# Designing a minibinder for the edge of an archease sheet

An exposed β-strand beside a charged helix poses a mixed chemical problem. The strand offers backbone hydrogen bonds, while the surrounding side chains range from greasy to acidic and basic, and any polar group a binder buries must be compensated for the water it loses. The target here is an archease domain-containing protein from Candidatus Cloacimonadota, and the binder has 71 residues.

Target sequence: MNYKIIDHTADLAVEFYGKTIAELFENSAVSLSEIIYEKKMSVSEDKNFKLNFTSDNIEVNYIDFLREILYNINQNFYYFYKCKATLLSETSLSIKCWYSKFKKDDINNEIKAVTYHECEIKSKVIYGHKMYYAKVTFDI

Starting binder: MTAEELYEELARRLGPNVRRFFALETARQLMEEGYYLAKVRLSPGESFYVLEFVAETPEGPEEELYRVPRR

Backbone model:
Amino acid sequence: MNYKIIDHTADLAVEFYGKTIAELFENSAVSLSEIIYEKKMSVSEDKNFKLNFTSDNIEVNYIDFLREILYNINQNFYYFYKCKATLLSETSLSIKCWYSKFKKDDINNEIKAVTYHECEIKSKVIYGHKMYYAKVTFDI
Amino acid sequence: MTAEELYEELARRLGPNVRRFFALETARQLMEEGYYLAKVRLSPGESFYVLEFVAETPEGPEEELYRVPRR
């Protein structure tokens, strides 16, 4: 399970999961696309870009990464179906994101913005395995 | 334009966070690999800039994006 919708009232709160910090980033972009389109889209294009961070801390990178993903979904109607993150250091990473382009009418669950709050990447043990997670609130 | 000229232009235009979060050596490597700065964009929440570098290849454009906090 890569995400769980926690609350969908005036705001949208989502908890994202990953077996590593890198996978948390990777899963979050794909999950956000699935949430906004409300299904797994059929992908037929091999387009991508690489996003690079050198930062103050990993939580700031994570939130700004989600903002960039959301920007591309809202402005360009991208659907991210795969990401690969590489940690370059404790606070620097590179994320390659693959996408297909769709149309505004394919978007079924609009998300306006990532709502600012203090985001913390946490970990817990699930069935004997470590899992990283983060709860993010969005403005809809 | 040289990598040094591009870097100083970015620092002047976008402020001191360029020097903190984007390395001159990165700009040099990008330009040596055939990348050029195609666009500088402000994020929707205006909390960071995105530097969009593009290299044209036989397989199509390659894009590398760099975040610079605005603060």
């Amino acid at each position: 399970m890569n995400y769980k919708i926690i609350d969908h009232t005036a705001d949208l709160a989502v908890e994202f999961y990953g077996k590593t910090i890198a996978e948390l980033f990777e899963n979050s972009a794909v999950s956000l696309s699935e949430i906004i389109y409300e299904k797994k889209m059929s992908v037929s294009e091999d387009k991508n870009f690489k996003l690079n961070f050198t930062s103050d801390n990993i939580e700031v990178n994570y939130i700004d990464f989600l903002r960039e993903i959301l920007y591309n979904i809202n402005q360009n109607f991208y659907y991210f179906y795969k990401c690969k993150a590489t940690l370059l250091s404790e606070t620097s990473l590179s994320i390659k994101c693959w996408y297909s382009k769709f149309k505004k009418d394919d978007i079924n669950n609009e998300i306006k913005a990532v709502t600012y709050h203090e985001c913390e990447i946490k970990s817990k043990v699930i069935y004997g395995h470590k899992m990283y997670y983060a709860k993010v609130t969005f403005d809809i | 334009m040289t990598a040094e000229e591009l870097y100083e232009e970015l620092a002047r235009r976008l402020g001191p966070n360029v020097r903190r979060f984007f390395a001159l050596e990165t700009a040099r490597q990008l330009m040596e690999e055939g990348y050029y700065l195609a666009k500088v964009r402000l994020s929707p929440g205006e909390s960071f800039y995105v530097l969009e570098f593009v290299a044209e290849t036989p397989e199509g454009p390659e894009e590398e994006l760099y975040r610079v906090p605005r603060r």

All structures here are computed, so every effect on binding is a prediction and none is a measurement.

The site includes target strand residues F49 to F53, the loop T54 to D56, and a helix carrying V60, D64, R67, E68 and Y71. The binder's third strand runs alongside the target strand. Mutations always refer to the binder, and each design is compared with the baseline, the best design up to that point.

## Design 1: E63->R + E64->Q

Binder E63 rests on target F49 and pairs its backbone with target K50, while binder E64 forms a salt bridge with that lysine. The change is expected to help, and this becomes the baseline.

R63 keeps the old contacts and adds hydrogen bonds to target Y78 and Y99. Q64 still lies against target K50, without the charge pairing. Arginine's longer reach may explain the gain, though the mutations are not separated. Elsewhere, binder R20 loses its salt bridge to target D56.

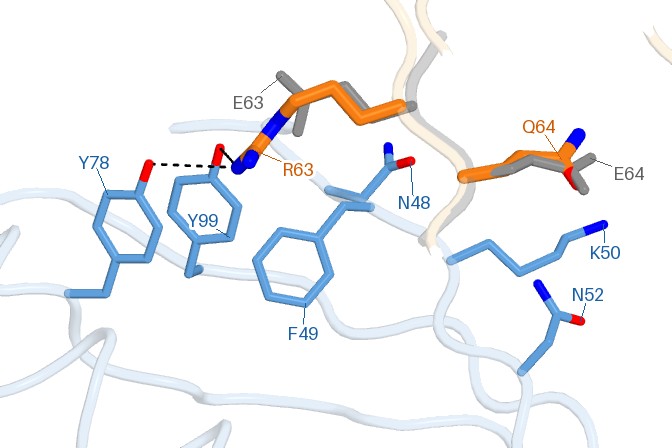
E63->R + E64->Q near target F49, K50, Y78 and Y99, with old side chains in gray, new ones in orange and target residues in blue. In every panel, a dashed line is a polar contact in that particular model; some don't hold up in repeat predictions, and the text doesn't count them.

## Design 2: R20->K + R67->G

Binder R20 now has no stable partner. Binder R67 lies on target F53 and forms salt bridges with target D64 and E68. This pair is expected to hurt badly.

The binder has no reliable modeled placement. Glycine removes a well-engaged side chain and loosens the strand, making it the likelier cause.

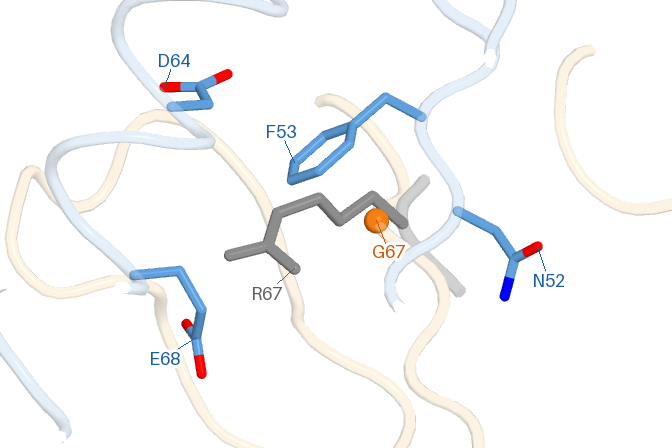
R67->G beside target N52, F53, D64 and E68.

## Design 3: R67->F + V68->I

Binder R67 again starts between target F53 and the acidic helix residues, and binder V68 makes no lasting contact. A large improvement in binding is expected, and both mutations enter the baseline.

F67 nestles against target L51, F53 and E68, with its backbone bonded to target N52. I68 only grazes target T54, and binder R20 regains target D56. Covering hydrophobic surface with a ring appears to be worth more than the lost salt bridges, although I68 may contribute.

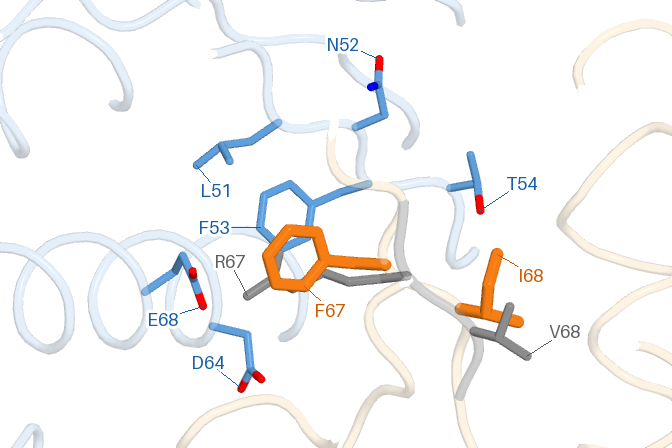
R67->F + V68->I among target L51, N52, F53, T54, D64 and E68.

## Design 4: F48->M + Y66->W

Binder F48 touches target F53, S55, V60 and D64, and binder Y66 leans on target N52. Together the mutations are expected to help, so both are carried forward.

M48 contacts only target D64, while W66 spans target N52 and T54. Binder S47 gains a hydrogen bond to target D64, and binder F67 extends the backbone pairing to target T54. The broader indole and longer pairing plausibly account for the improvement.

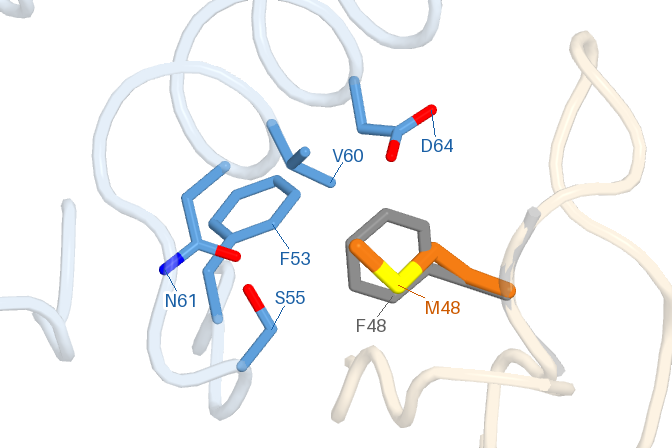
F48->M near target F53, S55, V60, N61 and D64.

## Design 5: R20->K + L65->G

Binder R20 pairs with target D56. Binder L65 sits against target L51, its backbone bonded to target K50 and N52. Binding is expected to suffer greatly.

No dependable complex emerges. Glycine probably weakens the paired strand by adding flexibility and removing hydrophobic cover, but lysine's share is unknown.

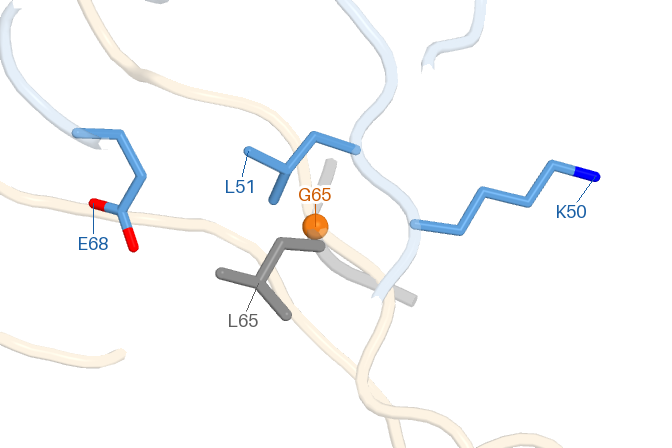
L65->G beside target K50, L51 and E68.

## Design 6: F21->W + L65->I

Binder F21 covers the target loop at T54, S55 and D56, and binder L65 meets target L51. The substitutions look conservative, yet they are expected to hurt severely.

I65 preserves the backbone bonds and touches target F49 and L51. W21 has no persistent contact, and the neighboring R20 loses target D56. This points to a poor fit of the larger ring, without clearing isoleucine.

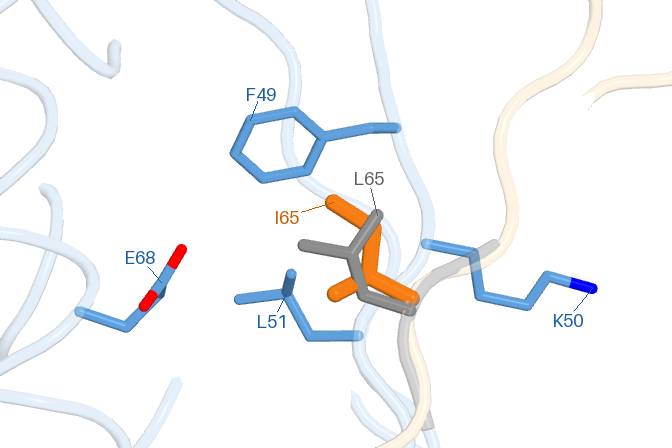
L65->I beside target F49, K50, L51 and E68.

## Design 7: R41->K + L65->I

Binder R41 forms a salt bridge with target E68, while binder L65 lies within the strand pairing. A steep loss of binding is expected.

The binder's position becomes uncertain. Lysine keeps the charge but lacks arginine's reach and hydrogen-bond geometry. Isoleucine also appears in the previous design, so its branching near the backbone may be a shared liability.

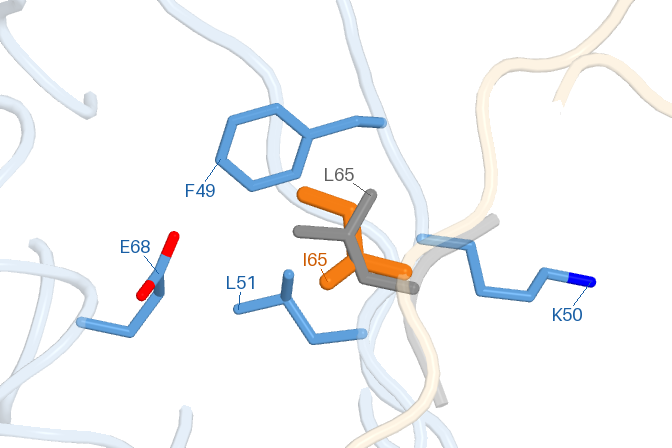
L65->I with target F49, K50, L51 and E68.

## Design 8: R41->F + L65->P

The same positions change: binder R41, the partner of target E68, and binder L65, bonded to target K50 and N52. This too is expected to hurt heavily.

The model settles on no trustworthy arrangement. Proline lacks the amide hydrogen needed for strand pairing, and phenylalanine cannot form a salt bridge. Either could be responsible.

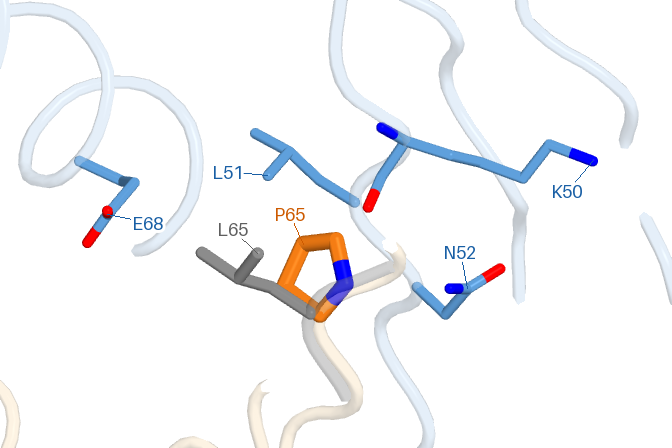
L65->P near target K50, L51, N52 and E68, with the variant laid onto the baseline's pose.

## Design 9: Q64->F + P69->R

Binder Q64 lies along target K50, and binder P69 rests on target S55. The combination is expected to hurt substantially.

The new contacts look attractive: F64 touches target K50 and N52, and R69 reaches target V60 and forms a salt bridge with target D56. However, binder R63 loses target Y99, and the L65 and F67 backbones give up bonds to the target N52 and T54 side chains. The additions may come at the cost of a well-seated strand.

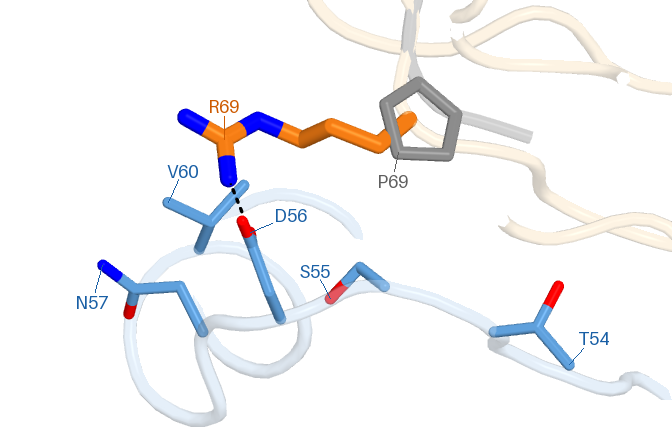
P69->R near target T54, S55, D56, N57 and V60.

## Design 10: S47->A + M48->F

Both binder residues meet target D64, S47 by a hydrogen bond and M48 by side-chain contact. Predicted binding is essentially unchanged, and the baseline stays.

A47 only brushes target D64, while F48 recovers target F53, S55 and V60. The effects may cancel, or neither may matter much. This hints that W66 was the more useful mutation in design 4.

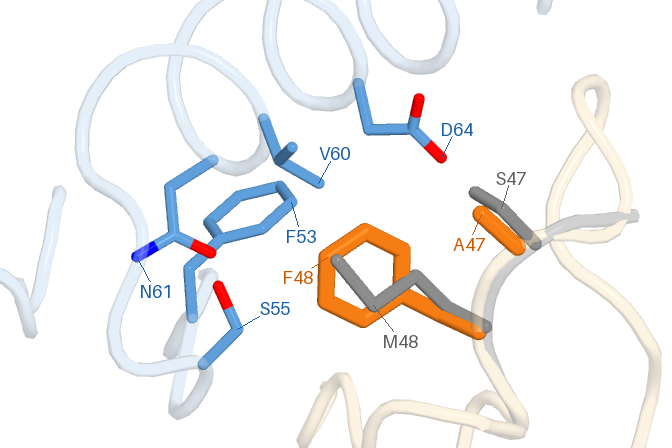
S47->A + M48->F near target F53, S55, V60, N61 and D64.

## Design 11: S43->N + P69->V

Binder S43 scarcely reaches target D64, and binder P69 touches target S55. These mutations are expected to hurt.

N43 makes a hydrogen bond to target D64 and V69 keeps target S55, but binder P44 slips off target R67. The contacts do not clearly explain the decline; losing proline's rigidity is one possibility.

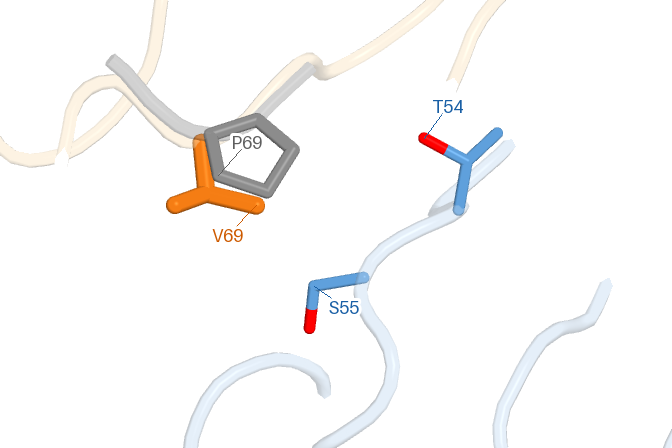
P69->V beside target T54 and S55.

## Design 12: R20->H + F21->Y

Binder R20 and F21 together hold the target loop from T54 to D56. Replacing them is expected to do major harm.

Neither new residue keeps a stable contact, and the binder shifts. Binder R41 loses its salt bridge to target E68, and binder P44 leaves target R67 and Y71. Histidine is shorter and mostly neutral, and tyrosine adds a hydroxyl, so either may release the loop and unsettle the wider interface.

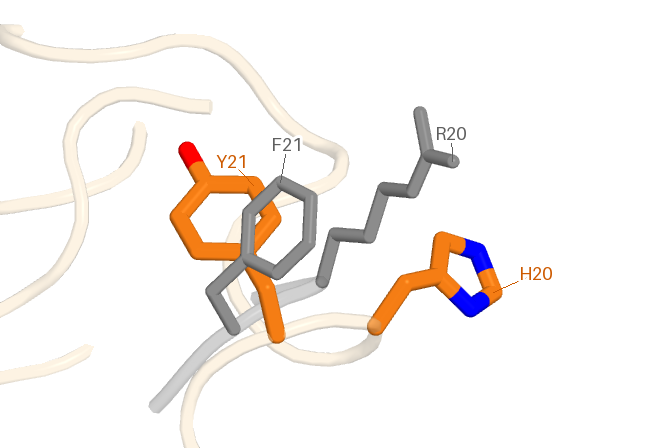
R20->H + F21->Y, with the old binder laid onto the new pose and no target residue close enough to draw.

## Design 13: F21->M + P69->D

Binder F21 and P69 both touch target S55, with F21 also covering target T54 and D56. The expected result is much weaker binding.

M21 retains target T54 and S55, D69 hardly meets target S55, and binder F67 loses its backbone pairing with target T54. The end of the strand may be fraying, and aspartate brings negative charge toward an already acidic region.

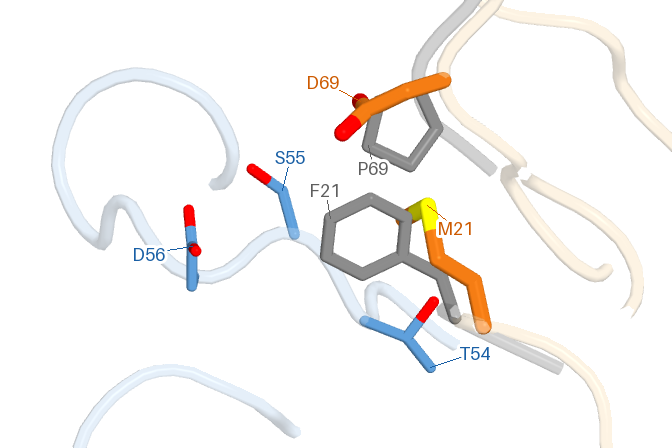
F21->M + P69->D at target T54, S55 and D56.

## Design 14: P44->N + Q64->A

Binder P44 sits against target R67, E68 and Y71 on the helix, and binder Q64 contacts target K50. The pair is expected to hurt sharply.

No convincing bound structure is found. Asparagine replaces a rigid nonpolar ring with a flexible polar group, while alanine offers target K50 little surface. Their effects cannot be separated.

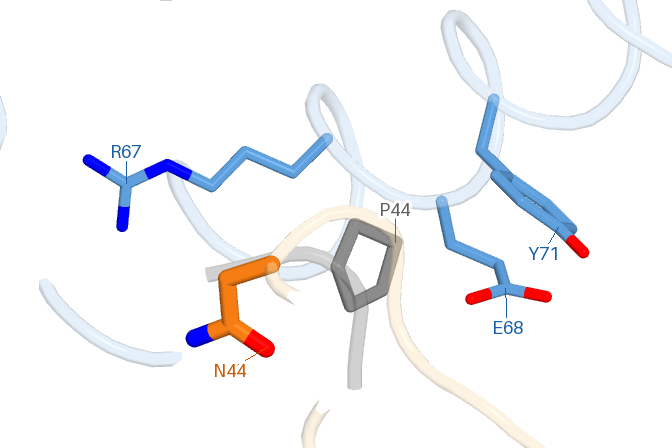
P44->N near target R67, E68 and Y71, with the variant laid onto the baseline's pose.

## Design 15: S47->Q + F67->E

Binder S47 hydrogen-bonds to target D64, and binder F67 lies against target L51, F53 and E68. A large drop in binding is expected.

Q47 finds no stable partner. E67 keeps the backbone pairing but loses target L51 and puts its negative charge near target D64 and E68. Repulsion and lost hydrophobic contact are the likely causes.

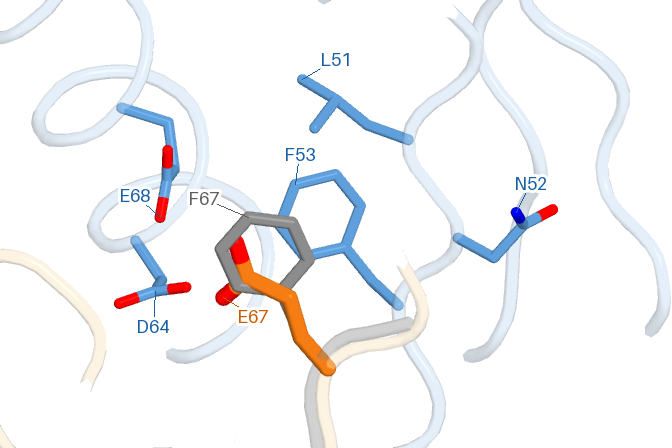
F67->E among target L51, N52, F53, D64 and E68.

## Design 16: F67->A + P69->T

Binder F67 covers target L51 and F53, and binder P69 sits on target S55. This design is expected to hurt binding.

A67 still touches target F53 but loses target L51, E68 and the backbone bonds to T54. T69 keeps target S55. Alanine probably underfills the space, though it avoids glutamate's charge clash, which would fit the milder penalty.

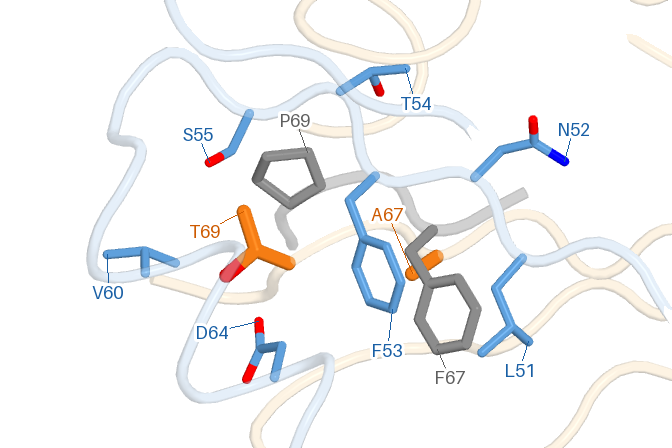
F67->A + P69->T near target L51, F53, T54 and S55.

## Design 17: P44->Y + W66->Q

Binder P44 contacts target R67, E68 and Y71, and binder W66 spans target N52 and T54. Exchanging them is expected to hurt a great deal.

The complex can no longer be modeled with confidence. Tyrosine, like asparagine earlier, removes proline's constraint on the loop, and glutamine gives up a broad aromatic face. Both may contribute.

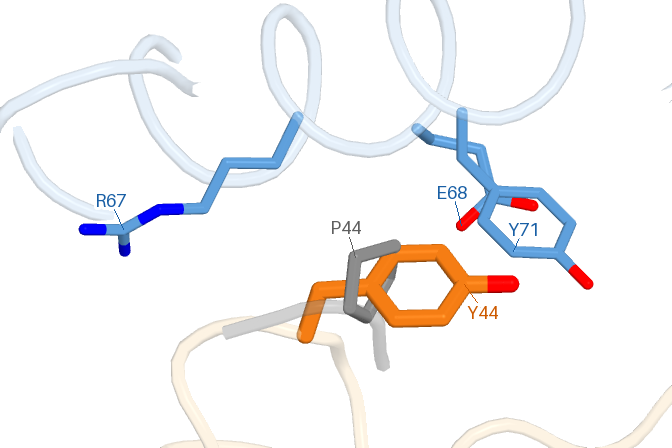
P44->Y near target R67, E68 and Y71, with the variant laid onto the baseline's pose.

## Design 18: F21->D + R63->M

Binder F21 covers the target loop, while binder R63 rests on target F49 and hydrogen-bonds to target Y99. Binding is expected to fall steeply.

D21 makes no lasting contact, perhaps repelled by target D56, and binder R20 loses its salt bridge there. M63 keeps only the backbone bond to target K50. Both ends of the interface appear weakened.

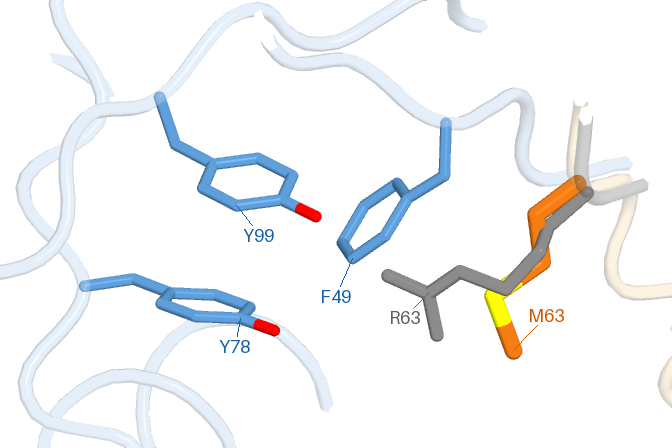
R63->M near target F49, Y78 and Y99.

## What this target wants from a binder

The best design is design 4, carrying F48->M + E63->R + E64->Q + Y66->W + R67->F + V68->I. It has a confidently modeled interface and is predicted to bind far better than the start.

Final binder: MTAEELYEELARRLGPNVRRFFALETARQLMEEGYYLAKVRLSPGESMYVLEFVAETPEGPERQLWFIPRR

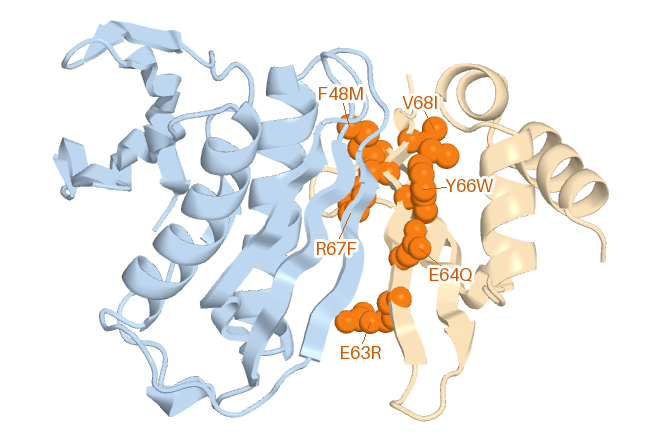
The final complex, with the target in pale blue, the binder in pale orange and side chains that differ from the start as orange spheres.

Because all mutations came in pairs, preferences at single positions are inferences. The predictions favor a binder strand that pairs with the target backbone from K50 to T54. Along it, they favor arginine at 63 reaching target Y99, glutamine at 64 beside target K50, leucine at 65 on target L51, and tryptophan at 66 over target N52 and T54. At 67 they favor phenylalanine against target L51 and F53, even at the expense of salt bridges.

Around that strand, the models prefer binder R20, F21 and P69 on the target loop, and binder R41 and P44 on the target helix. Binder positions 47 and 48 appear more tolerant. The predictions argue against glycine or proline in the paired segment, acidic residues near target D56, D64 or E68, and replacing binder F21, P44, L65 or P69. They also give little reason to add a salt bridge or hydrogen bond if existing contacts are lost in making it.